# Minibinder swaps on the strands of a thioesterase domain

A phenylalanine stands out among the small and polar side chains on the strands of this target, a thioesterase domain-containing protein from Alphaproteobacteria. Every structure and binding verdict here comes from computation, not experiment.

Target sequence: MTSPAGFEQFVGPISYENSGDDLKLTFTIADHHLNGDGFLHGGMMMTLASAVLGQLARETAEGAETAPLSLNCDFVGPGRAGAAVVGTAEVTRRTRTVLFASAELRAGDQLMMTVTGVYRIGQKS

Starting binder, 63 residues: HILTEKEIEKILLENRIARLERIAEYLKRIINDDDADDDDKDDAREALKYAIEQIEIHKAKIQ

Predicted structure:
Amino acid sequence: MTSPAGFEQFVGPISYENSGDDLKLTFTIADHHLNGDGFLHGGMMMTLASAVLGQLARETAEGAETAPLSLNCDFVGPGRAGAAVVGTAEVTRRTRTVLFASAELRAGDQLMMTVTGVYRIGQKS
Amino acid sequence: HILTEKEIEKILLENRIARLERIAEYLKRIINDDDADDDDKDDAREALKYAIEQIEIHKAKIQ
Repeated sequence: MTSPAGFEQFVGPISYENSGDDLKLTFTIADHHLNGDGFLHGGMMMTLASAVLGQLARETAEGAETAPLSLNCDFVGPGRAGAAVVGTAEVTRRTRTVLFASAELRAGDQLMMTVTGVYRIGQKS
Repeated sequence: HILTEKEIEKILLENRIARLERIAEYLKRIINDDDADDDDKDDAREALKYAIEQIEIHKAKIQ
């Protein structure tokens, strides 16, 4: 689809699926994603948050450039090794050049993180 | 002193408000930019209205 090179390739695999205007991310926690206590590293949680909102922004922009303006992550709970993480993202408000969006990361019934983001959308013409 | 769940929620809401306020300042700079065209200013005004609405919603949750 897009170039496979880059950060997401090395930390993944990360899979995306659309549901209407919403986006779903799936990701399975492997041993190399863990912190020293055996839970999903907080930095990897933030990576998943950035990934799902970034992908939503790119899809919403339909080829226009996107850039994050703000990303807020609230750490709520842990992710255990081997767990399947599901991220769900939705647009909360869209103007021509600004996207407001939110997401959640879950492992089963465990809410791990709530996310809000603001993105700039569009190219100068 | 150990923070209660309510105190933690307040801190998280305040952080969200602060980030929305930074976005509002960014949008105000576009609105006030003499070099920005009217369509970009109108778009920034629309986004600013939403950001302010979200700030007020979050503030209403804080006691």

From the binder's first helix, I23 rests on that phenylalanine, target F100, and R16 forms a salt bridge with target D74. The second helix brings A47, Y50 and A51 against F100, while its D39, D40 and D43 engage the target's T95–T97 loop. Each trial makes swaps in the parent, the best design so far, and only beneficial trials carry forward.

## Trial 1: L20I/Y26F/E46R

L20I/Y26F/E46R is predicted to be deleterious. Binder R46 only grazes target T95, where glutamate packed, and I20 loses a faint contact with target F100. F26 still rests on target L69, but binder Y50 loses its hydrogen bond to target T92. A positive charge may sit poorly beside this arginine-rich stretch, though no swap is isolated.

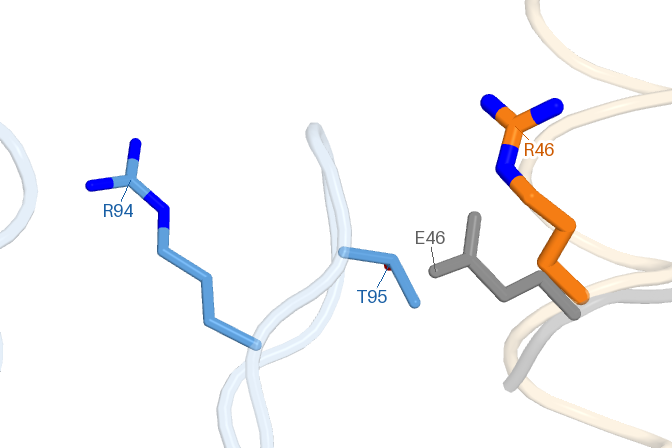
E46R near target R94 and T95, with the old side chain gray, the new one orange and target residues blue. Each close-up shows one of several predicted models, with close polar atoms joined by dashes; the text counts only contacts that most of the models share.

## Trial 2: L12F

L12F is predicted to be beneficial and enters the parent. Leucine lies against target D74 alone, while phenylalanine also reaches target V76. The larger ring probably helps by covering more nonpolar surface at this end of the site.

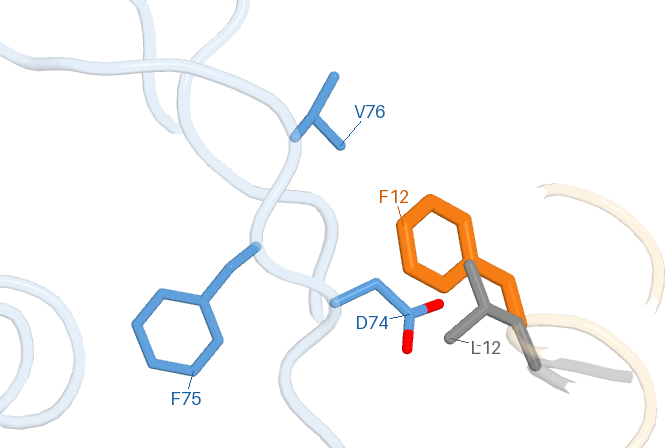
L12F beside target D74, F75 and V76.

## Trial 3: E46A/Y50W

The prediction for E46A/Y50W is deleterious. Alanine gives up binder E46's salt bridge with target R93 and most of its contact with T95. Tryptophan covers target T92, R93 and F100 but loses tyrosine's hydrogen bond to T92. Either polar loss could be responsible.

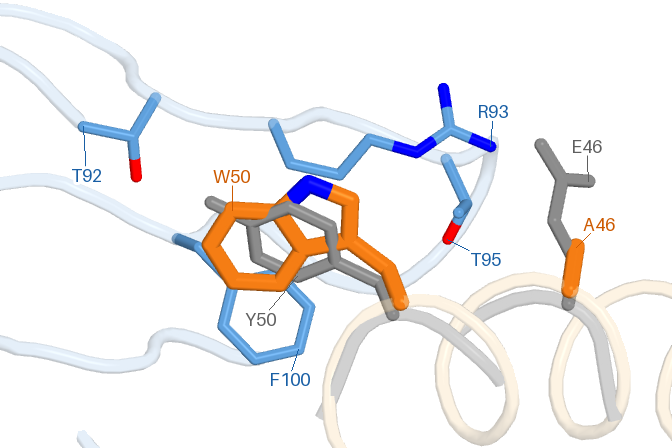
Y50W and E46A with target T92, R93, T95 and F100.

## Trial 4: F12V/Y26F/Y50F

F12V/Y26F/Y50F is predicted to be strongly deleterious. Valine falls short of target V76, and binder F50 stays packed but has no hydroxyl to offer target T92. Binder F26 keeps its contact with target L69, so positions 12 and 50 are the likelier causes.

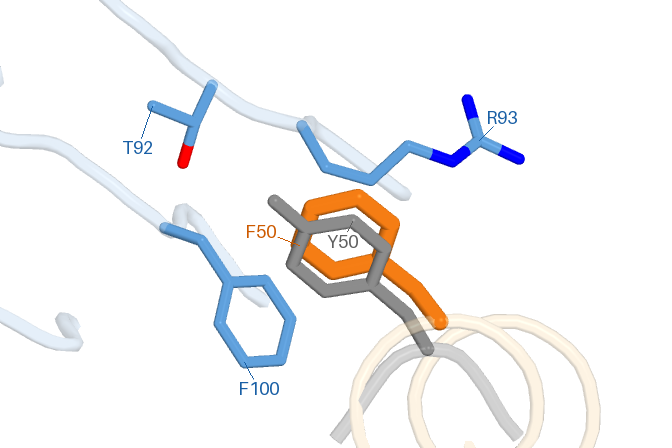
Y50F against target T92, R93 and F100.

## Trial 5: A47N

On its own, A47N is strongly deleterious in the prediction. Asparagine keeps alanine's contacts with target V98 and F100 and adds a hydrogen bond to T95. However, binder E46 stops packing against target T95, and binder A51 leaves F100. In this parent, the larger polar side chain may unsettle its neighbours more than the new bond repays.

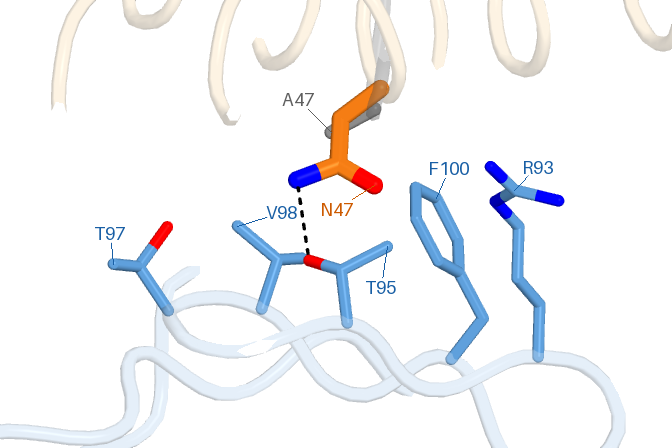
A47N among target R93, T95, V98 and F100.

## Trial 6: R16I/D40E/A47L

R16I/D40E/A47L is predicted to be strongly deleterious, with no reliable placement of the binder. Isoleucine cannot reproduce binder R16's bonds to target D74 and T114. Glutamate lengthens the acid paired with target R96, and leucine may crowd target V98 and F100. These are inferences from the parent's structure.

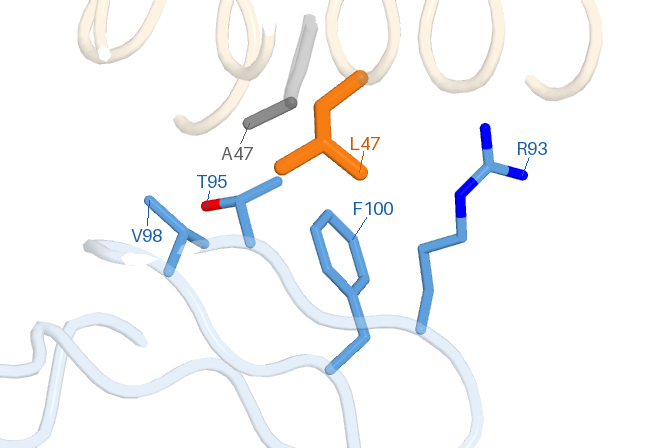
A47L near target R93, T95, V98 and F100.

## Trial 7: D43S/A47I/Y50W

A strongly deleterious effect is predicted for D43S/A47I/Y50W, and the bound arrangement is uncertain. The parent's D43 hydrogen-bonds to target T95 and T97 and to the backbone of R96 and T97. A short, uncharged serine probably cannot sustain that network, and branched isoleucine may fit poorly where alanine sat.

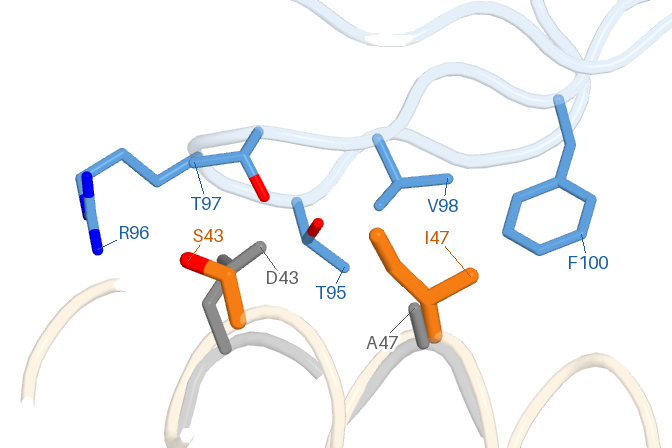
D43S and A47I, laid onto the parent's pose, with target T95, R96, T97, V98 and F100.

## Trial 8: R19Q/A47N/Y50W

Together, R19Q/A47N/Y50W is predicted to be beneficial, and all three swaps carry forward. Where binder R19 simply leaned on target N72, Q19 hydrogen-bonds to target S70 and T116, including the T116 backbone. Binder N47 bonds to target R93 as well as T95, and W50 lies across target T92, R93 and F100.

A47N fares badly alone, and Y50W has so far appeared only in deleterious sets. Glutamine's fit among the target's hydroxyls may outweigh their costs, or N47 and W50 may suit each other. The trial cannot separate these readings.

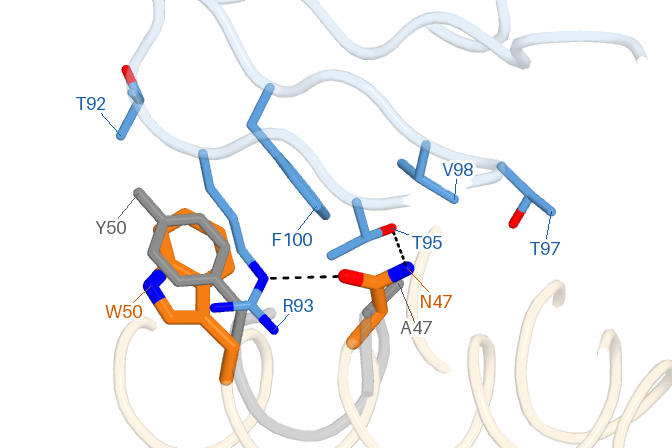
A47N and Y50W with target T92, R93, T95, V98 and F100.

## Trial 9: Y26G/D40N/E46Y

Y26G/D40N/E46Y is predicted to be strongly deleterious and yields no dependable complex. Glycine removes the ring that covered target L69 and may loosen the first helix. Asparagine lacks the charge for a salt bridge with target R96, while tyrosine adds bulk near target R93. Any of these could contribute.

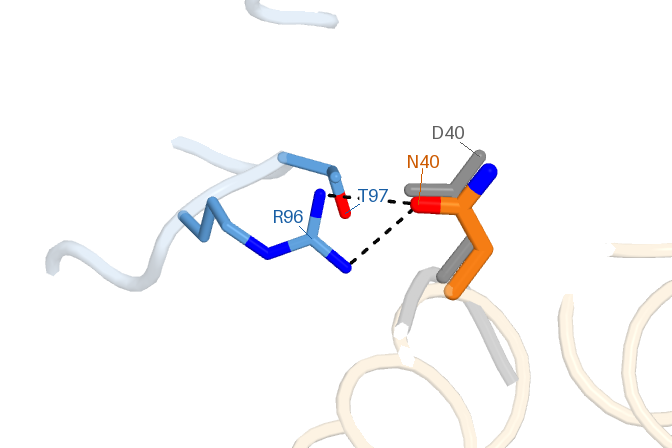
D40N beside target R96 and T97.

## Trial 10: F12M/N15V/D39F

For F12M/N15V/D39F, the prediction is strongly deleterious. Methionine still meets target D74, and valine only brushes target N72. The clearest loss is at binder position 39, where the backbone hydrogen bond to target R96 disappears. Removing an acid beside that arginine may hurt, as may losing the ring at binder position 12.

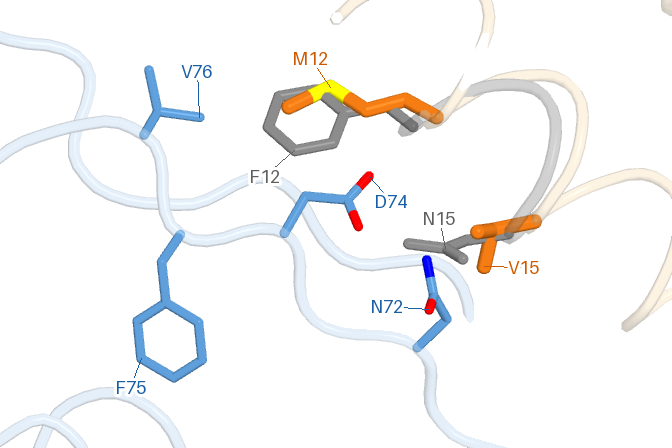
F12M and N15V near target N72, D74 and V76.

## Trial 11: H58N

H58N is predicted to be neutral, so the parent stays. Neither residue at this second-helix position keeps contact with the target. Binder Q19 gains packing against target T116, without evident benefit.

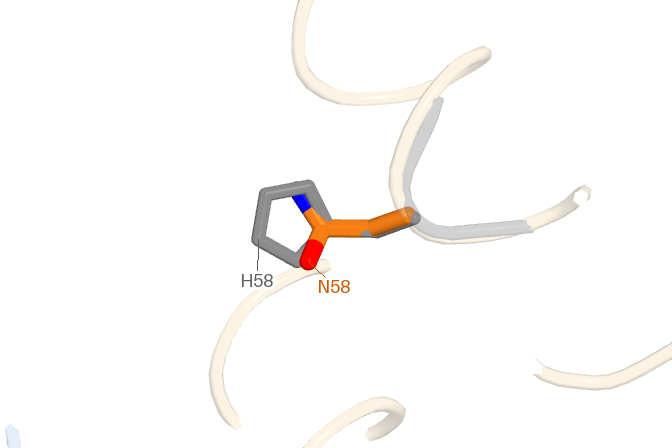
H58N, with no target residue close enough to draw.

## Trial 12: I23T/D40S

I23T/D40S comes out neutral in the prediction and is not kept. Threonine holds on to target F100 but loses L69 and V118. Serine replaces the salt bridge to target R96 with a hydrogen bond, while binder D37 takes over the charge pairing. That nearby acid may cushion the swap.

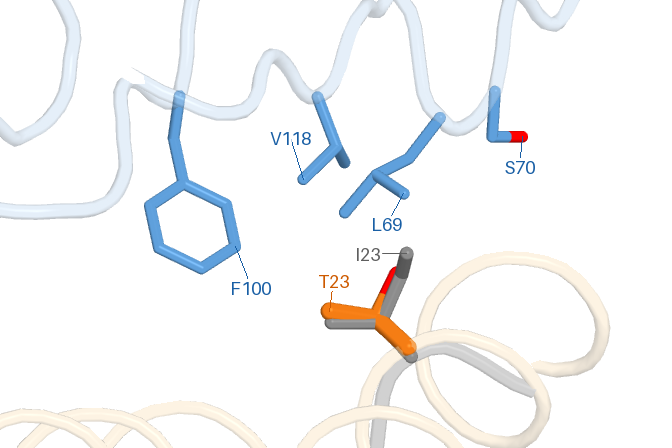
I23T among target L69, S70, F100 and V118.

## Trial 13: Q19N

Q19N is predicted to be strongly deleterious. Asparagine offers the same amide on a chain one carbon shorter. It still bonds to target S70 but loses both the side chain and the backbone of target T116. Binder R16 also shifts from target T116 to T114. This single swap suggests that the amide's reach matters.

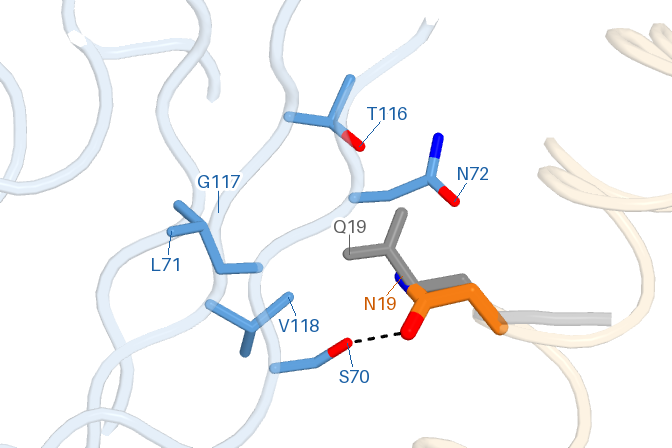
Q19N with target S70, N72, T116 and V118.

## Trial 14: Q19H/R22Y

The pair Q19H/R22Y is predicted to be strongly deleterious. Histidine bonds to target S70 and T116 and packs more widely than glutamine, yet misses the T116 backbone. Tyrosine settles against target S70, and binder I23 leaves target L69. The added packing apparently fails to offset these losses, though either swap could be responsible.

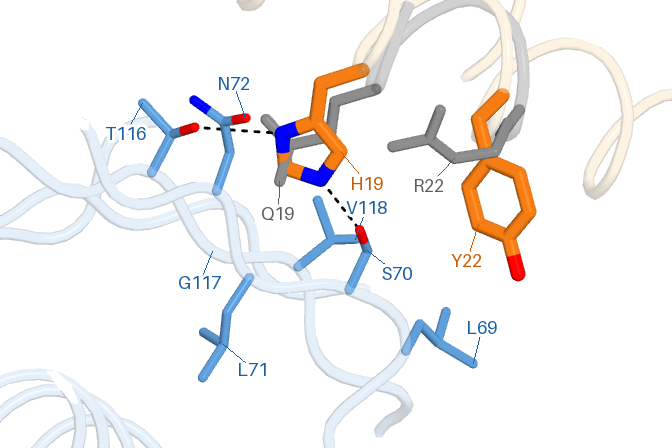
Q19H and R22Y near target L69, S70, L71, N72 and T116.

## Trial 15: E5P/E46A

E5P/E46A is predicted to be beneficial, and both swaps join the parent. Binder position 5 stays clear of the target, and position 46 only skims target R93 before and after. Binder Q19 gains packing on target T116, while N47 loses target F100. These contacts do not clearly explain the gain. Unlike in trial 3, E46 has no salt bridge to lose, which may make alanine affordable.

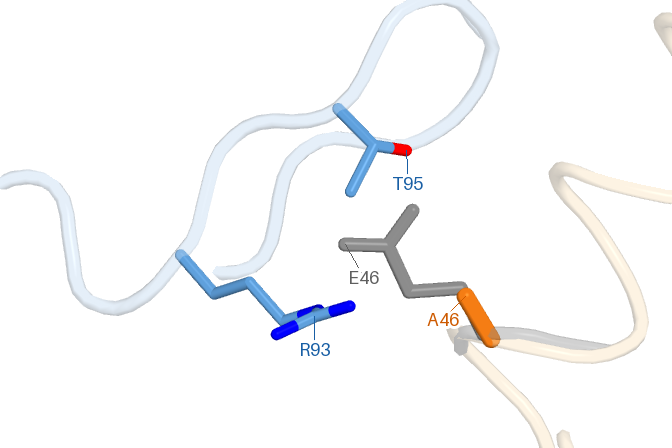
E46A beside target R93 and T95.

## Trial 16: F12I/D39E/N47Q

F12I/D39E/N47Q is strongly deleterious by prediction, leaving the binder without a trustworthy docked position. Glutamine may be too long to repeat binder N47's bonds to target R93 and T95. The other swaps remove the ring beside target D74 and lengthen an acid near target R96, so the cause stays open.

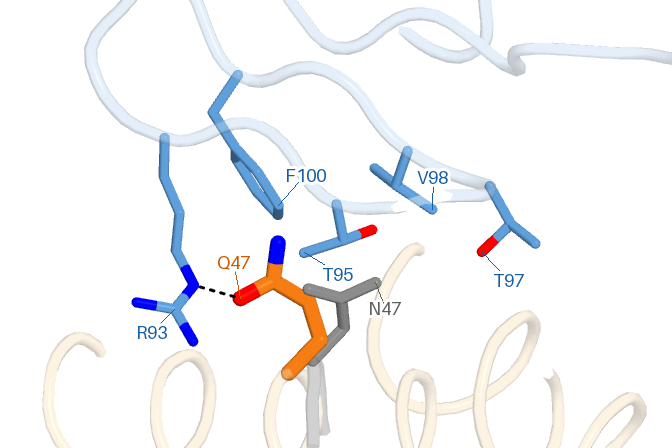
N47Q among target R93, T95, V98 and F100.

## Trial 17: R16H/Q19L/D39Y

R16H/Q19L/D39Y is predicted to be deleterious. Leucine packs against target S70, N72 and T116 but cannot make glutamine's hydrogen bonds. Tyrosine preserves the backbone bond to target R96. New hydrogen bonds from binder H16 and N15 to target D74, and from binder R22 to target S70, may soften the loss.

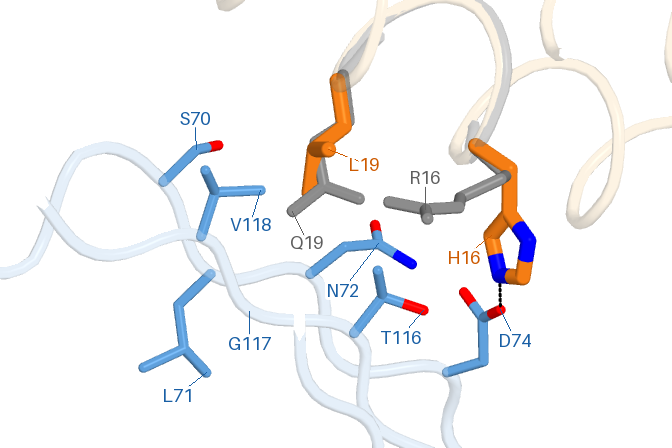
Q19L and R16H with target S70, N72, D74 and T116.

## Trial 18: K6S/F12T/H58P

A deleterious effect is predicted for K6S/F12T/H58P. Threonine trades the ring's packing on target D74 for a hydrogen bond to target T114, while binder L3 and I8 reach target V76. Binder positions 6 and 58 make no lasting target contact. The lost ring is a plausible cause, as is proline disturbing the second helix.

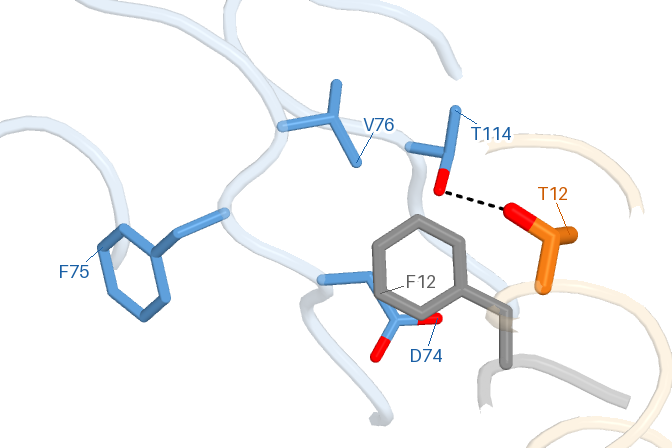
F12T near target D74, V76 and T114.

## Trial 19: I2P/E9R/N15G

I2P/E9R/N15G is predicted to be beneficial and carries forward. Binder positions 2 and 9 lie off the interface, and G15 only grazes target N72. Binder Q19 gains a hydrogen bond to the backbone of target S70, while R16 stops packing on target T116. Removing the side chain at 15 might let the helix settle differently, but no swap can be credited alone.

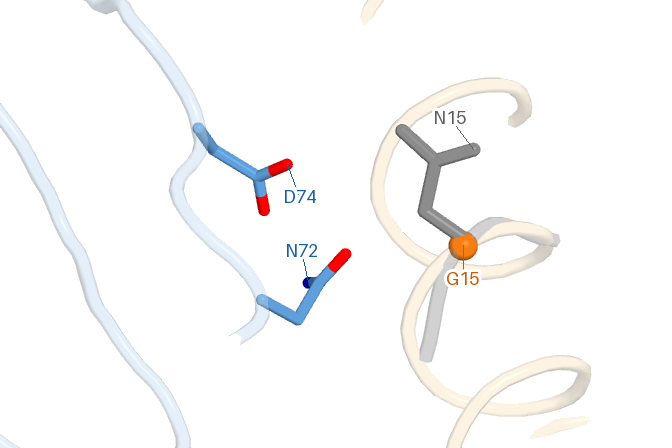
N15G beside target N72 and D74.

## The best design

The parent after trial 19 is the overall best, and is predicted to be far better than the start. It carries I2P/E5P/E9R/L12F/N15G/R19Q/E46A/A47N/Y50W, and its interface is modelled with confidence.

Final sequence: HPLTPKEIRKIFLEGRIAQLERIAEYLKRIINDDDADDDDKDDARANLKWAIEQIEIHKAKIQ

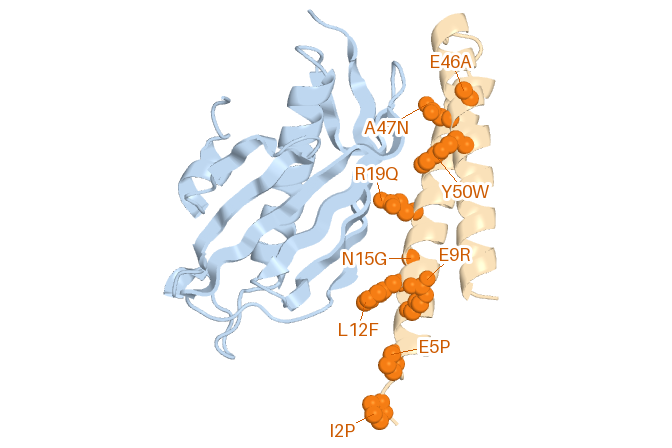
The whole final complex, with the target pale blue, the binder pale orange and side chains that differ from the start as orange spheres.

## What this target wants from a binder

On the first helix, the predictions favor phenylalanine at 12 against target D74, and glutamine at 19, long enough to bond with the side chains and backbones of target S70 and T116. Single swaps support both, over leucine and asparagine respectively. Binder R16 supplies a positive partner for target D74, while I23 covers target L69, F100 and V118, with binder Y26 joining it on L69.

On the second helix, they favor aspartates at 39, 40 and 43 facing the target's T95–T97 loop, although serine at 40 is tolerated in a variant where another acid pairs with target R96. Binder N47 offers a compact amide to target R93 and T95, and W50 a broad ring to target T92, R93 and F100. That pair is favored only as introduced together with Q19.

The predictions argue against shortening binder Q19 or introducing N47 alone. With less certainty, since the swaps come in groups, they also disfavor histidine or leucine at 19, non-aromatic residues at 12, leucine, isoleucine or glutamine at 47, and stripping down Y26 or D43.